Student: Which surface does this helical minibinder cover on its target, a DUF4242 domain-containing protein from Rhodobacterales?

Target: MARKTFLAIHTYKSELAKKNTFESLKNTVRTDYEWADRWNFPKVQCIATWVGTDDFFFCHWEAETEEDIMTTLTENGLDENLITVAYPIIMHINKNECSGRDPYQVWADVKV

Starting binder: QSLEHQYQGQIVPIHIAANKAAKEKDLKKLKELLSDIEDIYFDFRAALKEAGAPDRQFNDLDTSYNYIKEKYEEVAQ

Modelled complex:
């Protein structure tokens, strides 16, 4: 089965959890190459992360199912500081990756 | 979907809304969100107990309840 795109929202469980997450990543990931290499698992891969100053951040995951993402987070202890939901994404447009396709055709195929 | 996935899907939007409401100092919205999280807390706690869920999942609910409460109290002072 082909992998699907998910947008995950990771929320910190507390102010302490937010601090612990930052300190853990700061101490273990020294370059963006190390980040890119770290988040590759047998069933799931994290492609991108968007981190602001709020009590949550977003990640782009590729996986067959949402459950595979959740299981991987638990198995790697990331659920200690985060509560996560992942939403399937049916359409994404990046101006730097255009191909000439009709991006809204997916809405015609999904009866929203 | 598992019970864990179900409660995470309900809690995360409330956390996001509470984070925003706290920044805006919107006490009315925070009070509404606290009530919403209380409903989720009690609805899922009973289901998790019946299912024999691990302590971690009960801790998640307690943590989420306390997160919203702390945001409310922080603004209310």

Tutor: It covers a largely hydrophobic patch of strands, including target Ile9, Phe56, Ile83 and Val85, bordered by charged loop and helix residues. Binder helix 1 lies across the strands, and helix 3 meets the border. All structures and binding effects here are computed by a prediction model, not measured.

Student: What does Y67L do? Binder Tyr67, in helix 3, rests against target Asp55 and hydrogen-bonds to it.

Tutor: Predicted binding is reduced. The binder shifts, and leucine meets target Lys13 instead. Losing the hydroxyl that suited aspartate probably matters. The starting sequence remains the working design.

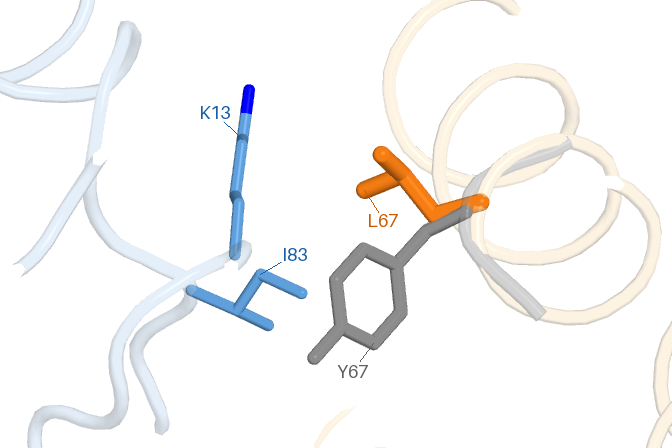
Y67L near target Lys13 and Ile83, with the old side chain gray, the new one orange and target residues blue. Only one of the repeated predictions is pictured each time, with dashes for its possible hydrogen bonds; only those that persist from model to model count as bonds in the text.

Student: And H15Y with R56E? Binder His15, in helix 1, touches target Thr11, while Arg56, in helix 3, forms a salt bridge with target Asp79.

Tutor: Predicted binding is greatly reduced, with no reliable placement of the binder. Glutamate could repel Asp79 and tyrosine could be too bulky, but their effects cannot be separated.

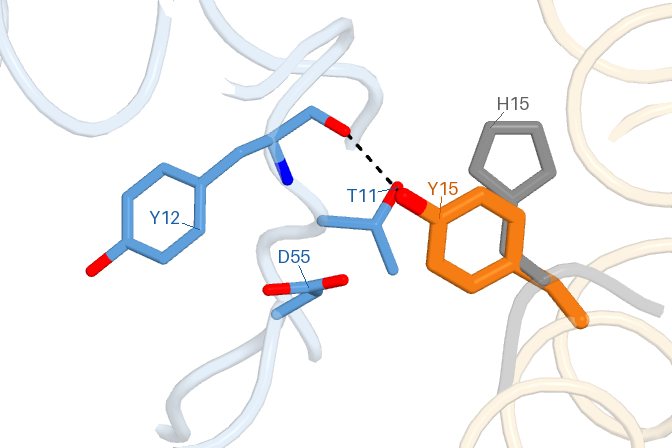
H15Y beside target Thr11, Tyr12 and Asp55.

Student: What about H5M, G9E, R56P and K71Y? His5 contacts target Glu66 and Met70, and Gly9 grazes target Val85 and Tyr87. Arg56 pairs with target Asp79, and Lys71 with target Glu15 and Asp55.

Tutor: This variant has reduced predicted binding and an uncertain position. It removes two positive charges facing acids, and proline may disturb helix 3.

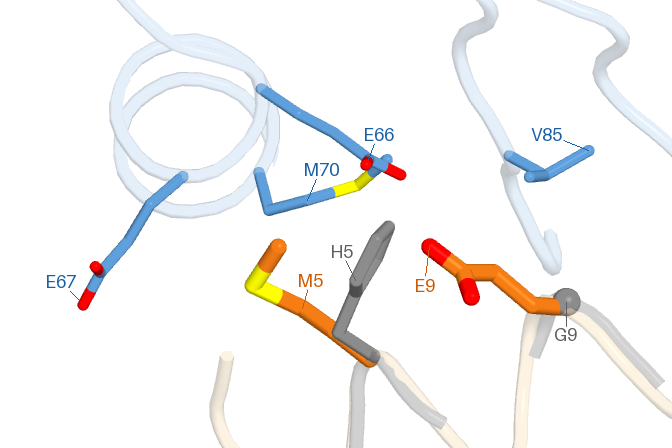
H5M and G9E near target Glu66, Met70 and Val85.

Student: Suppose we make Q8E and K23M in helix 1? Gln8 leans on target Ile83, and Lys23 pairs with target Asp54.

Tutor: Predicted binding is reduced. Glutamate still touches Ile83, but methionine only brushes Asp54. The lost salt bridge or the new charge beside a hydrophobic residue could be responsible.

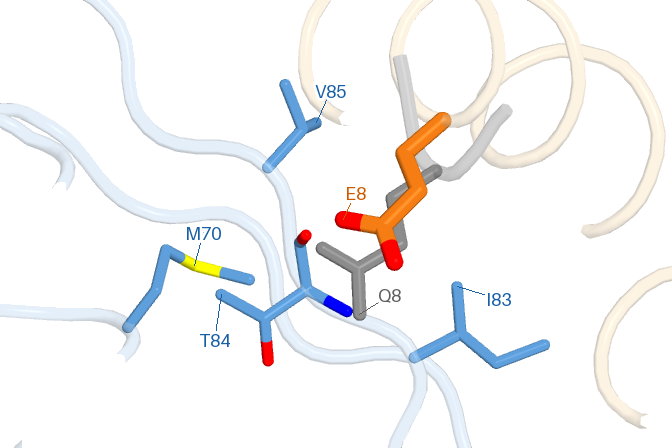
Q8E beside target Met70, Ile83, Thr84 and Val85.

Student: How about Q8F and K71H, changing that same glutamine and the lysine paired with target Glu15 and Asp55?

Tutor: The model gives sharply reduced binding and no trustworthy arrangement. Phenylalanine may crowd the strands, and the shorter, mostly neutral histidine is a poor substitute in salt bridges.

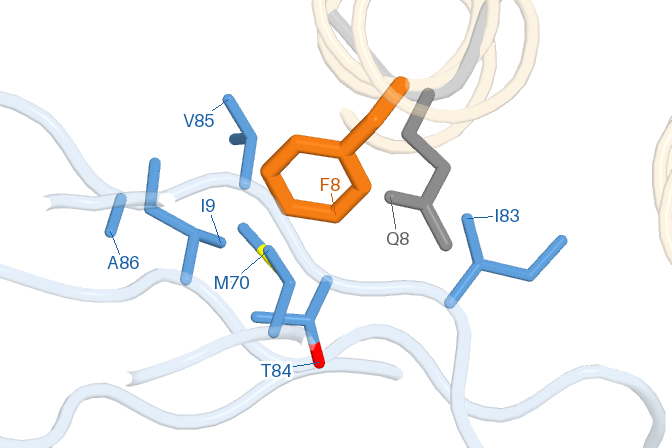
Q8F near target Ile83, Thr84 and Val85.

Student: What of Q10I? Gln10, in helix 1, has no lasting contact with the target.

Tutor: Predicted binding is improved, making this the working design. Isoleucine makes no lasting contact either, but binder Gln8 and His15 gain hydrogen bonds to the backbone of target Thr84 and Asp55, respectively. The effect seems indirect, perhaps through how the helix sits.

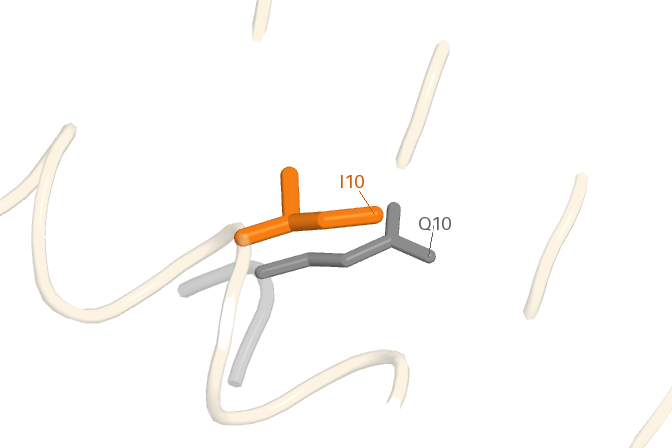
Q10I, with no target residue close enough to draw.

Student: Then K49E with R56K? Lys49, in helix 2, has no steady target partner, and Arg56 has its salt bridge to target Asp79.

Tutor: Together they give improved predicted binding, and both carry forward. Glu49 also lacks a partner, while Lys56 touches Asp79 without the salt bridge. These contacts do not explain the gain.

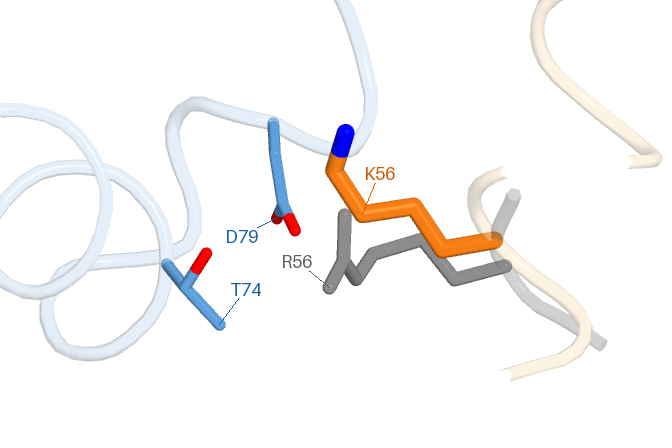
R56K beside target Thr74 and Asp79.

Student: Consider Q8E, I11A, I16A and S64G. Gln8 contacts target Thr84 and Val85, Ile11 touches target Ile83, which Ser64 skims, and Ile16 covers target Ile9 and Phe56.

Tutor: Predicted binding is heavily reduced, and the binder's location is unclear. The alanines likely leave hydrophobic surface uncovered, though glutamate or a helix-loosening glycine could contribute.

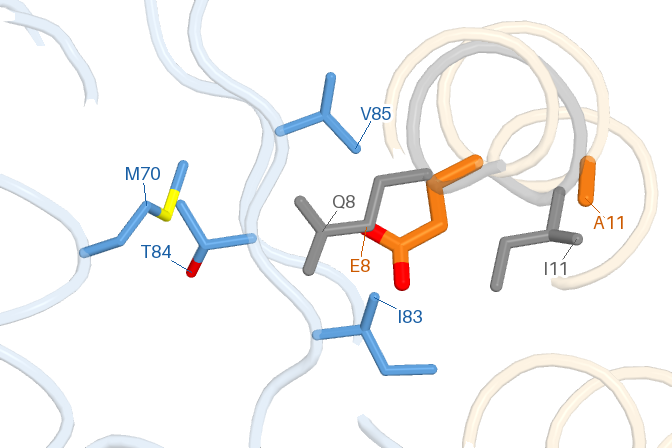
Q8E and I11A near target Ile83, Thr84 and Val85.

Student: What happens with H5Q and N19M? In helix 1, His5 hydrogen-bonds to target Glu66, and Asn19 to target Asp54 and the backbone of Asp55.

Tutor: The result is much reduced predicted binding. The binder moves, with Gln5 reaching the backbone of target Ala86 and Met19 lying against target Tyr12, Ser14, Glu15 and Asp55. Methionine cannot keep asparagine's hydrogen bonds, which may matter in this design.

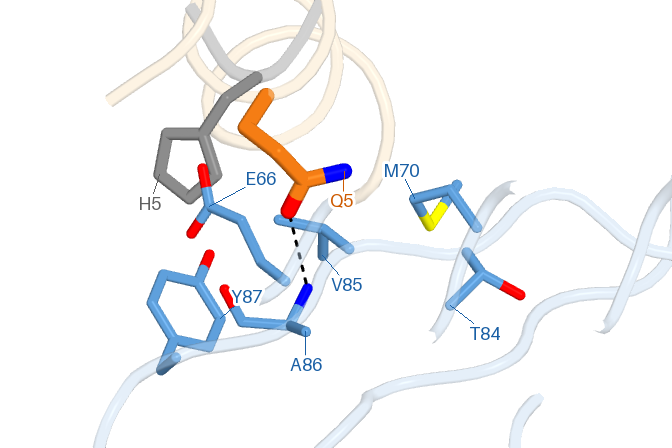
H5Q near target Glu66, Val85 and Ala86.

Student: And N19Q alone, lengthening the side chain that meets target Asp54 and Asp55?

Tutor: Predicted binding is strongly reduced. Glutamine bonds to target Thr11 and the backbone of Tyr12 instead, while binder Val12 loses target Ile9 and Thr11. The extra reach seems to disturb this design's fit.

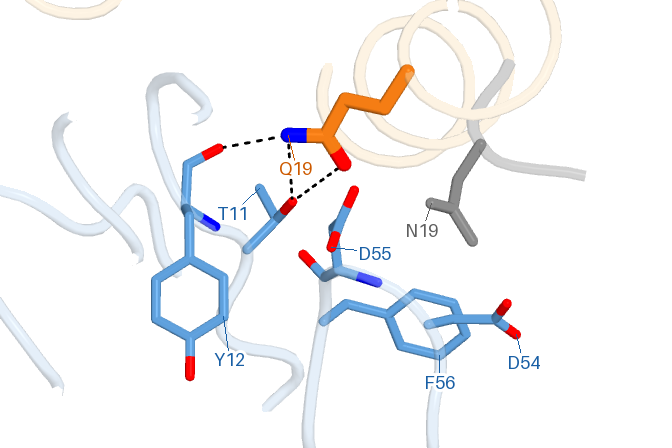
N19Q among target Thr11, Tyr12, Asp54 and Asp55.

Student: What if N19Q comes with K56R, replacing the lysine against target Asp79?

Tutor: Again, predicted binding is greatly reduced. Gln19 takes the same new partners, and Arg56 pairs with target Glu67 and touches Thr74. That salt bridge apparently cannot offset the rearrangement.

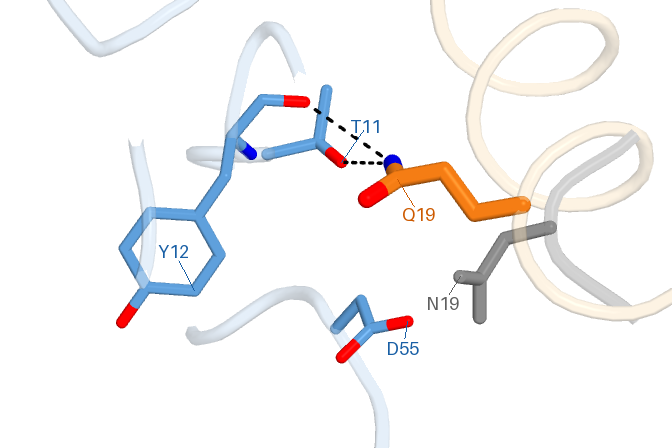
N19Q near target Thr11, Tyr12 and Asp55.

Student: Or N19Q with V75L? Val75, in helix 3, makes no steady target contact.

Tutor: This pair also leaves predicted binding far reduced. Leu75 finds no partner, and binder Val12 again loses target Ile9 and Thr11, suggesting the same problem as with N19Q alone.

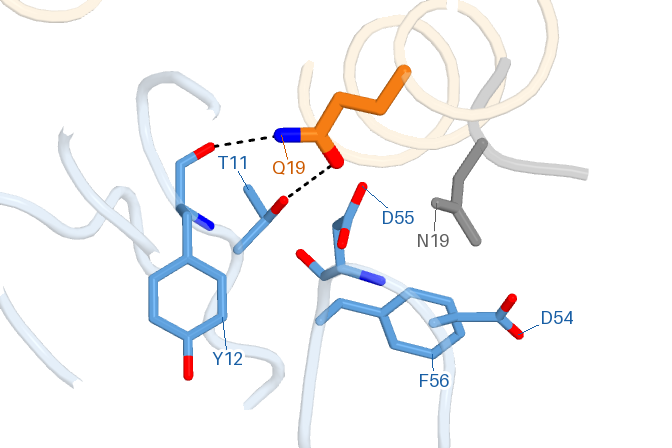
N19Q beside target Thr11, Tyr12, Asp54 and Asp55.

Student: What about E4D and P13I in helix 1? Glu4 just brushes target Met70, and Pro13 target Tyr87.

Tutor: Predicted binding is reduced. Neither new residue holds a contact, and the binder shifts, costing binder His15 its bond to the backbone of target Asp55. Reshaping the helix may move its other side chains.

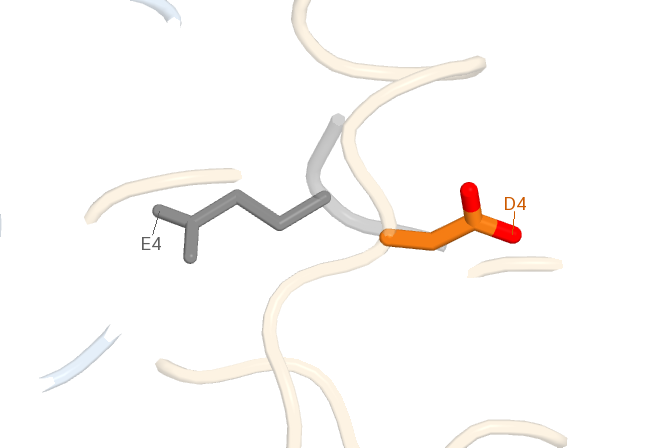
E4D, with no target residue near enough to show.

Student: Take P13A, N19Q, K56R and I68T together. Pro13 grazes target Tyr87, Asn19 bonds to target Asp54 and Asp55, Lys56 touches target Asp79, and Ile68, in helix 3, has no steady partner.

Tutor: Predicted binding is improved, and all four enter the working design. The binder repositions, with Gln19 bonding to target Thr11 and Tyr12, and Arg56 bonding to target Thr74 while touching Met70 and Asp79. N19Q with K56R fared badly before, so P13A, I68T or both make the difference, despite lacking steady target contacts. Perhaps removing proline lets helix 1 accommodate glutamine.

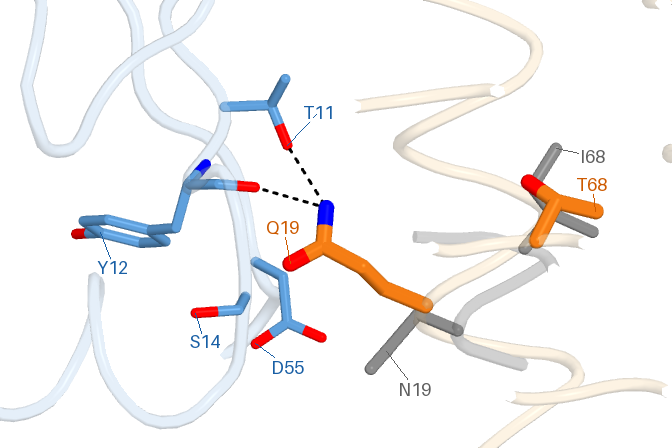
N19Q and I68T with target Thr11, Tyr12, Ser14 and Asp55.

Student: How do Q19M and R56K fare, replacing those partners of target Thr11 and Thr74?

Tutor: Predicted binding is essentially unchanged, so the working design stays. Met19 lies along target Tyr12, Ser14, Glu15 and Asp55. Lys56 forms a salt bridge with target Asp79 but approaches the like-charged target Lys13. Gains and losses may balance.

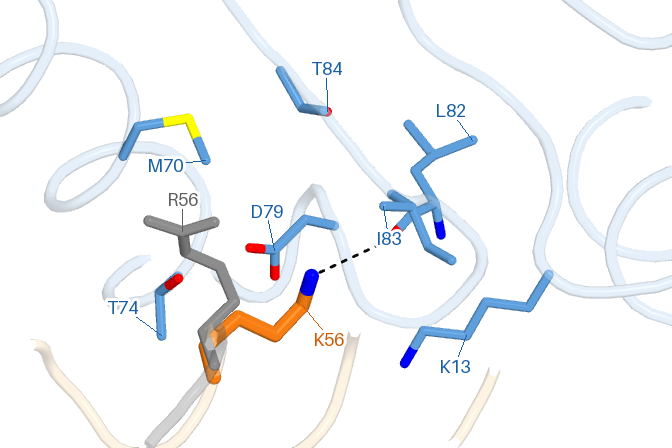
R56K near target Lys13, Thr74, Asp79 and Leu82.

Student: And H15Q? His15 now touches target Thr11, Lys13 and Ile83, and bonds to the backbone of target Tyr12 and Lys13.

Tutor: Predicted binding is sharply reduced. Glutamine keeps both backbone bonds and the Ile83 contact, but loses the packing against Thr11 and Lys13. The ring's shape therefore seems to matter beyond its hydrogen bonding.

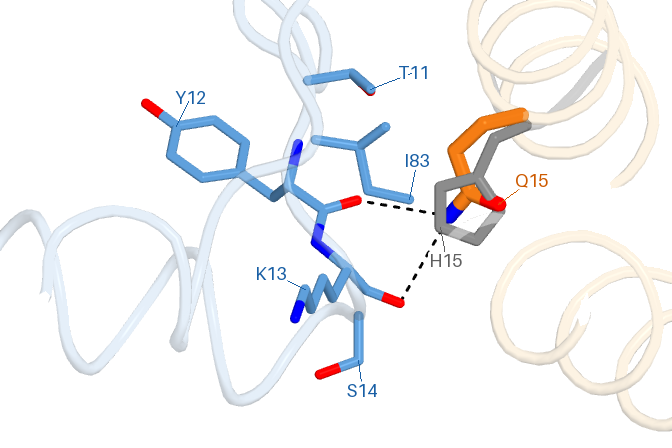
H15Q among target Thr11, Tyr12, Lys13 and Ile83.

Student: What of V12A, H15T, T63P and Y67S? Val12 sits on target Ile9, Ile83 and Val85, and His15 has the contacts just described. Thr63 touches target Lys13, and Tyr67 meets target Ser14 and Glu15.

Tutor: No dependable complex emerges, and predicted binding is greatly reduced. Smaller side chains probably leave gaps, while proline may kink helix 3.

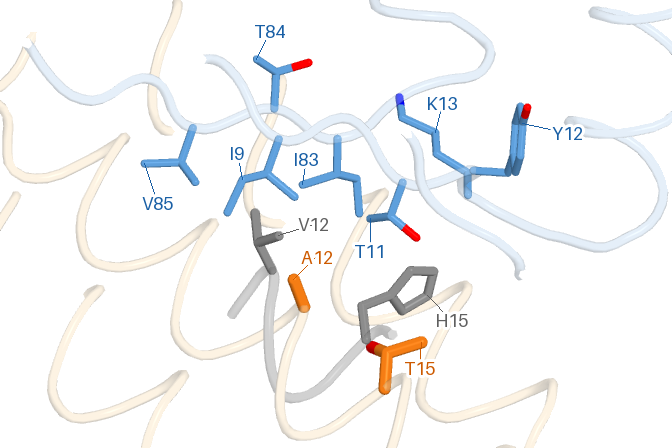
H15T and V12A near target Ile9, Thr11, Ile83 and Val85.

Student: How about I16L with Y67R? Ile16 rests on target Thr11 and Phe56, and Tyr67 hydrogen-bonds to target Glu15.

Tutor: Predicted binding is much reduced, leaving the binder's position in doubt. Leucine branches differently and arginine lacks the aromatic ring, so either might spoil the fit.

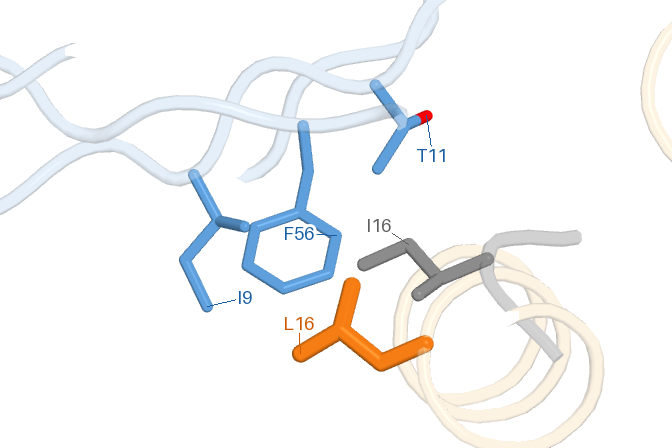
I16L beside target Ile9, Thr11 and Phe56.

Student: And V12T, at the valine against target Ile9, Ile83 and Val85?

Tutor: Predicted binding is strongly reduced. Threonine keeps only Val85. Although similar in shape to valine, it carries a hydroxyl, which likely suits this hydrophobic patch poorly.

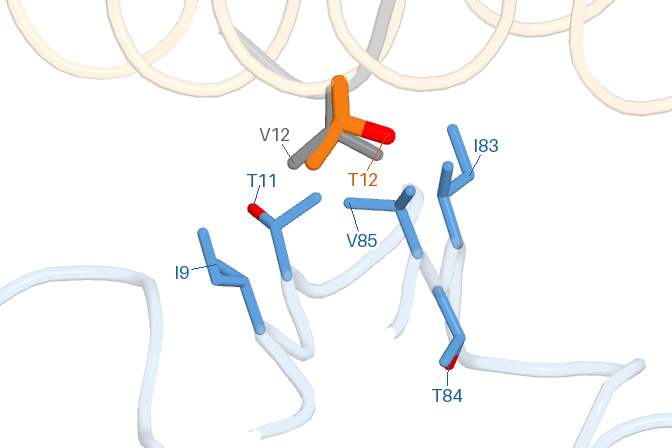
V12T near target Ile9, Ile83 and Val85.

Student: Which design is best overall?

Tutor: The one carrying Q10I, P13A, N19Q, K49E and I68T, with position 56 back at arginine. Its predicted binding is greatly improved over the start, and the modelled interface is confident.

Final binder: QSLEHQYQGIIVAIHIAAQKAAKEKDLKKLKELLSDIEDIYFDFRAALEEAGAPDRQFNDLDTSYNYTKEKYEEVAQ

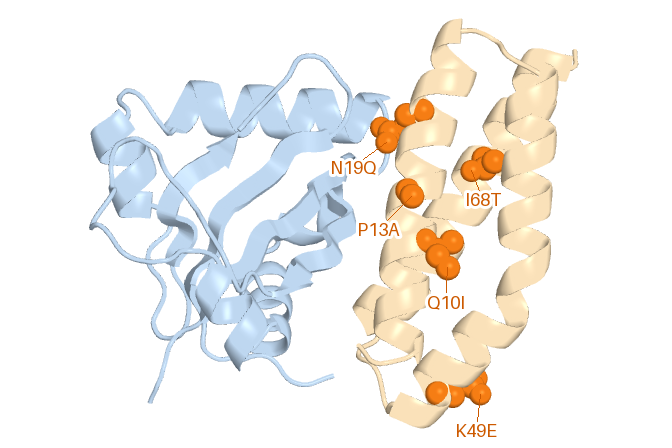
The final complex, with the target pale blue, the binder pale orange and side chains that differ from the start as orange spheres.

Student: So what does this target want from a binder?

Tutor: The predictions favor a hydrophobic valine at binder position 12, over target Ile9, Ile83 and Val85, and a histidine at 15 that both packs and bonds to the target backbone. Tyrosine at 67 is preferred to leucine at the acidic border.

With less isolated evidence, they favor keeping Ile16 on target Phe56, His5 and Gln8 bonding to the strand backbone, Lys71 facing target Glu15, and arginine or lysine at 56 near target Asp79. Position 19 depends on context, with asparagine favored in the earlier designs and glutamine fitting once Ala13 and Thr68 are present.

They argue against polar or smaller side chains over the hydrophobic patch, removing positive charges that face acids, and adding prolines to helix 3.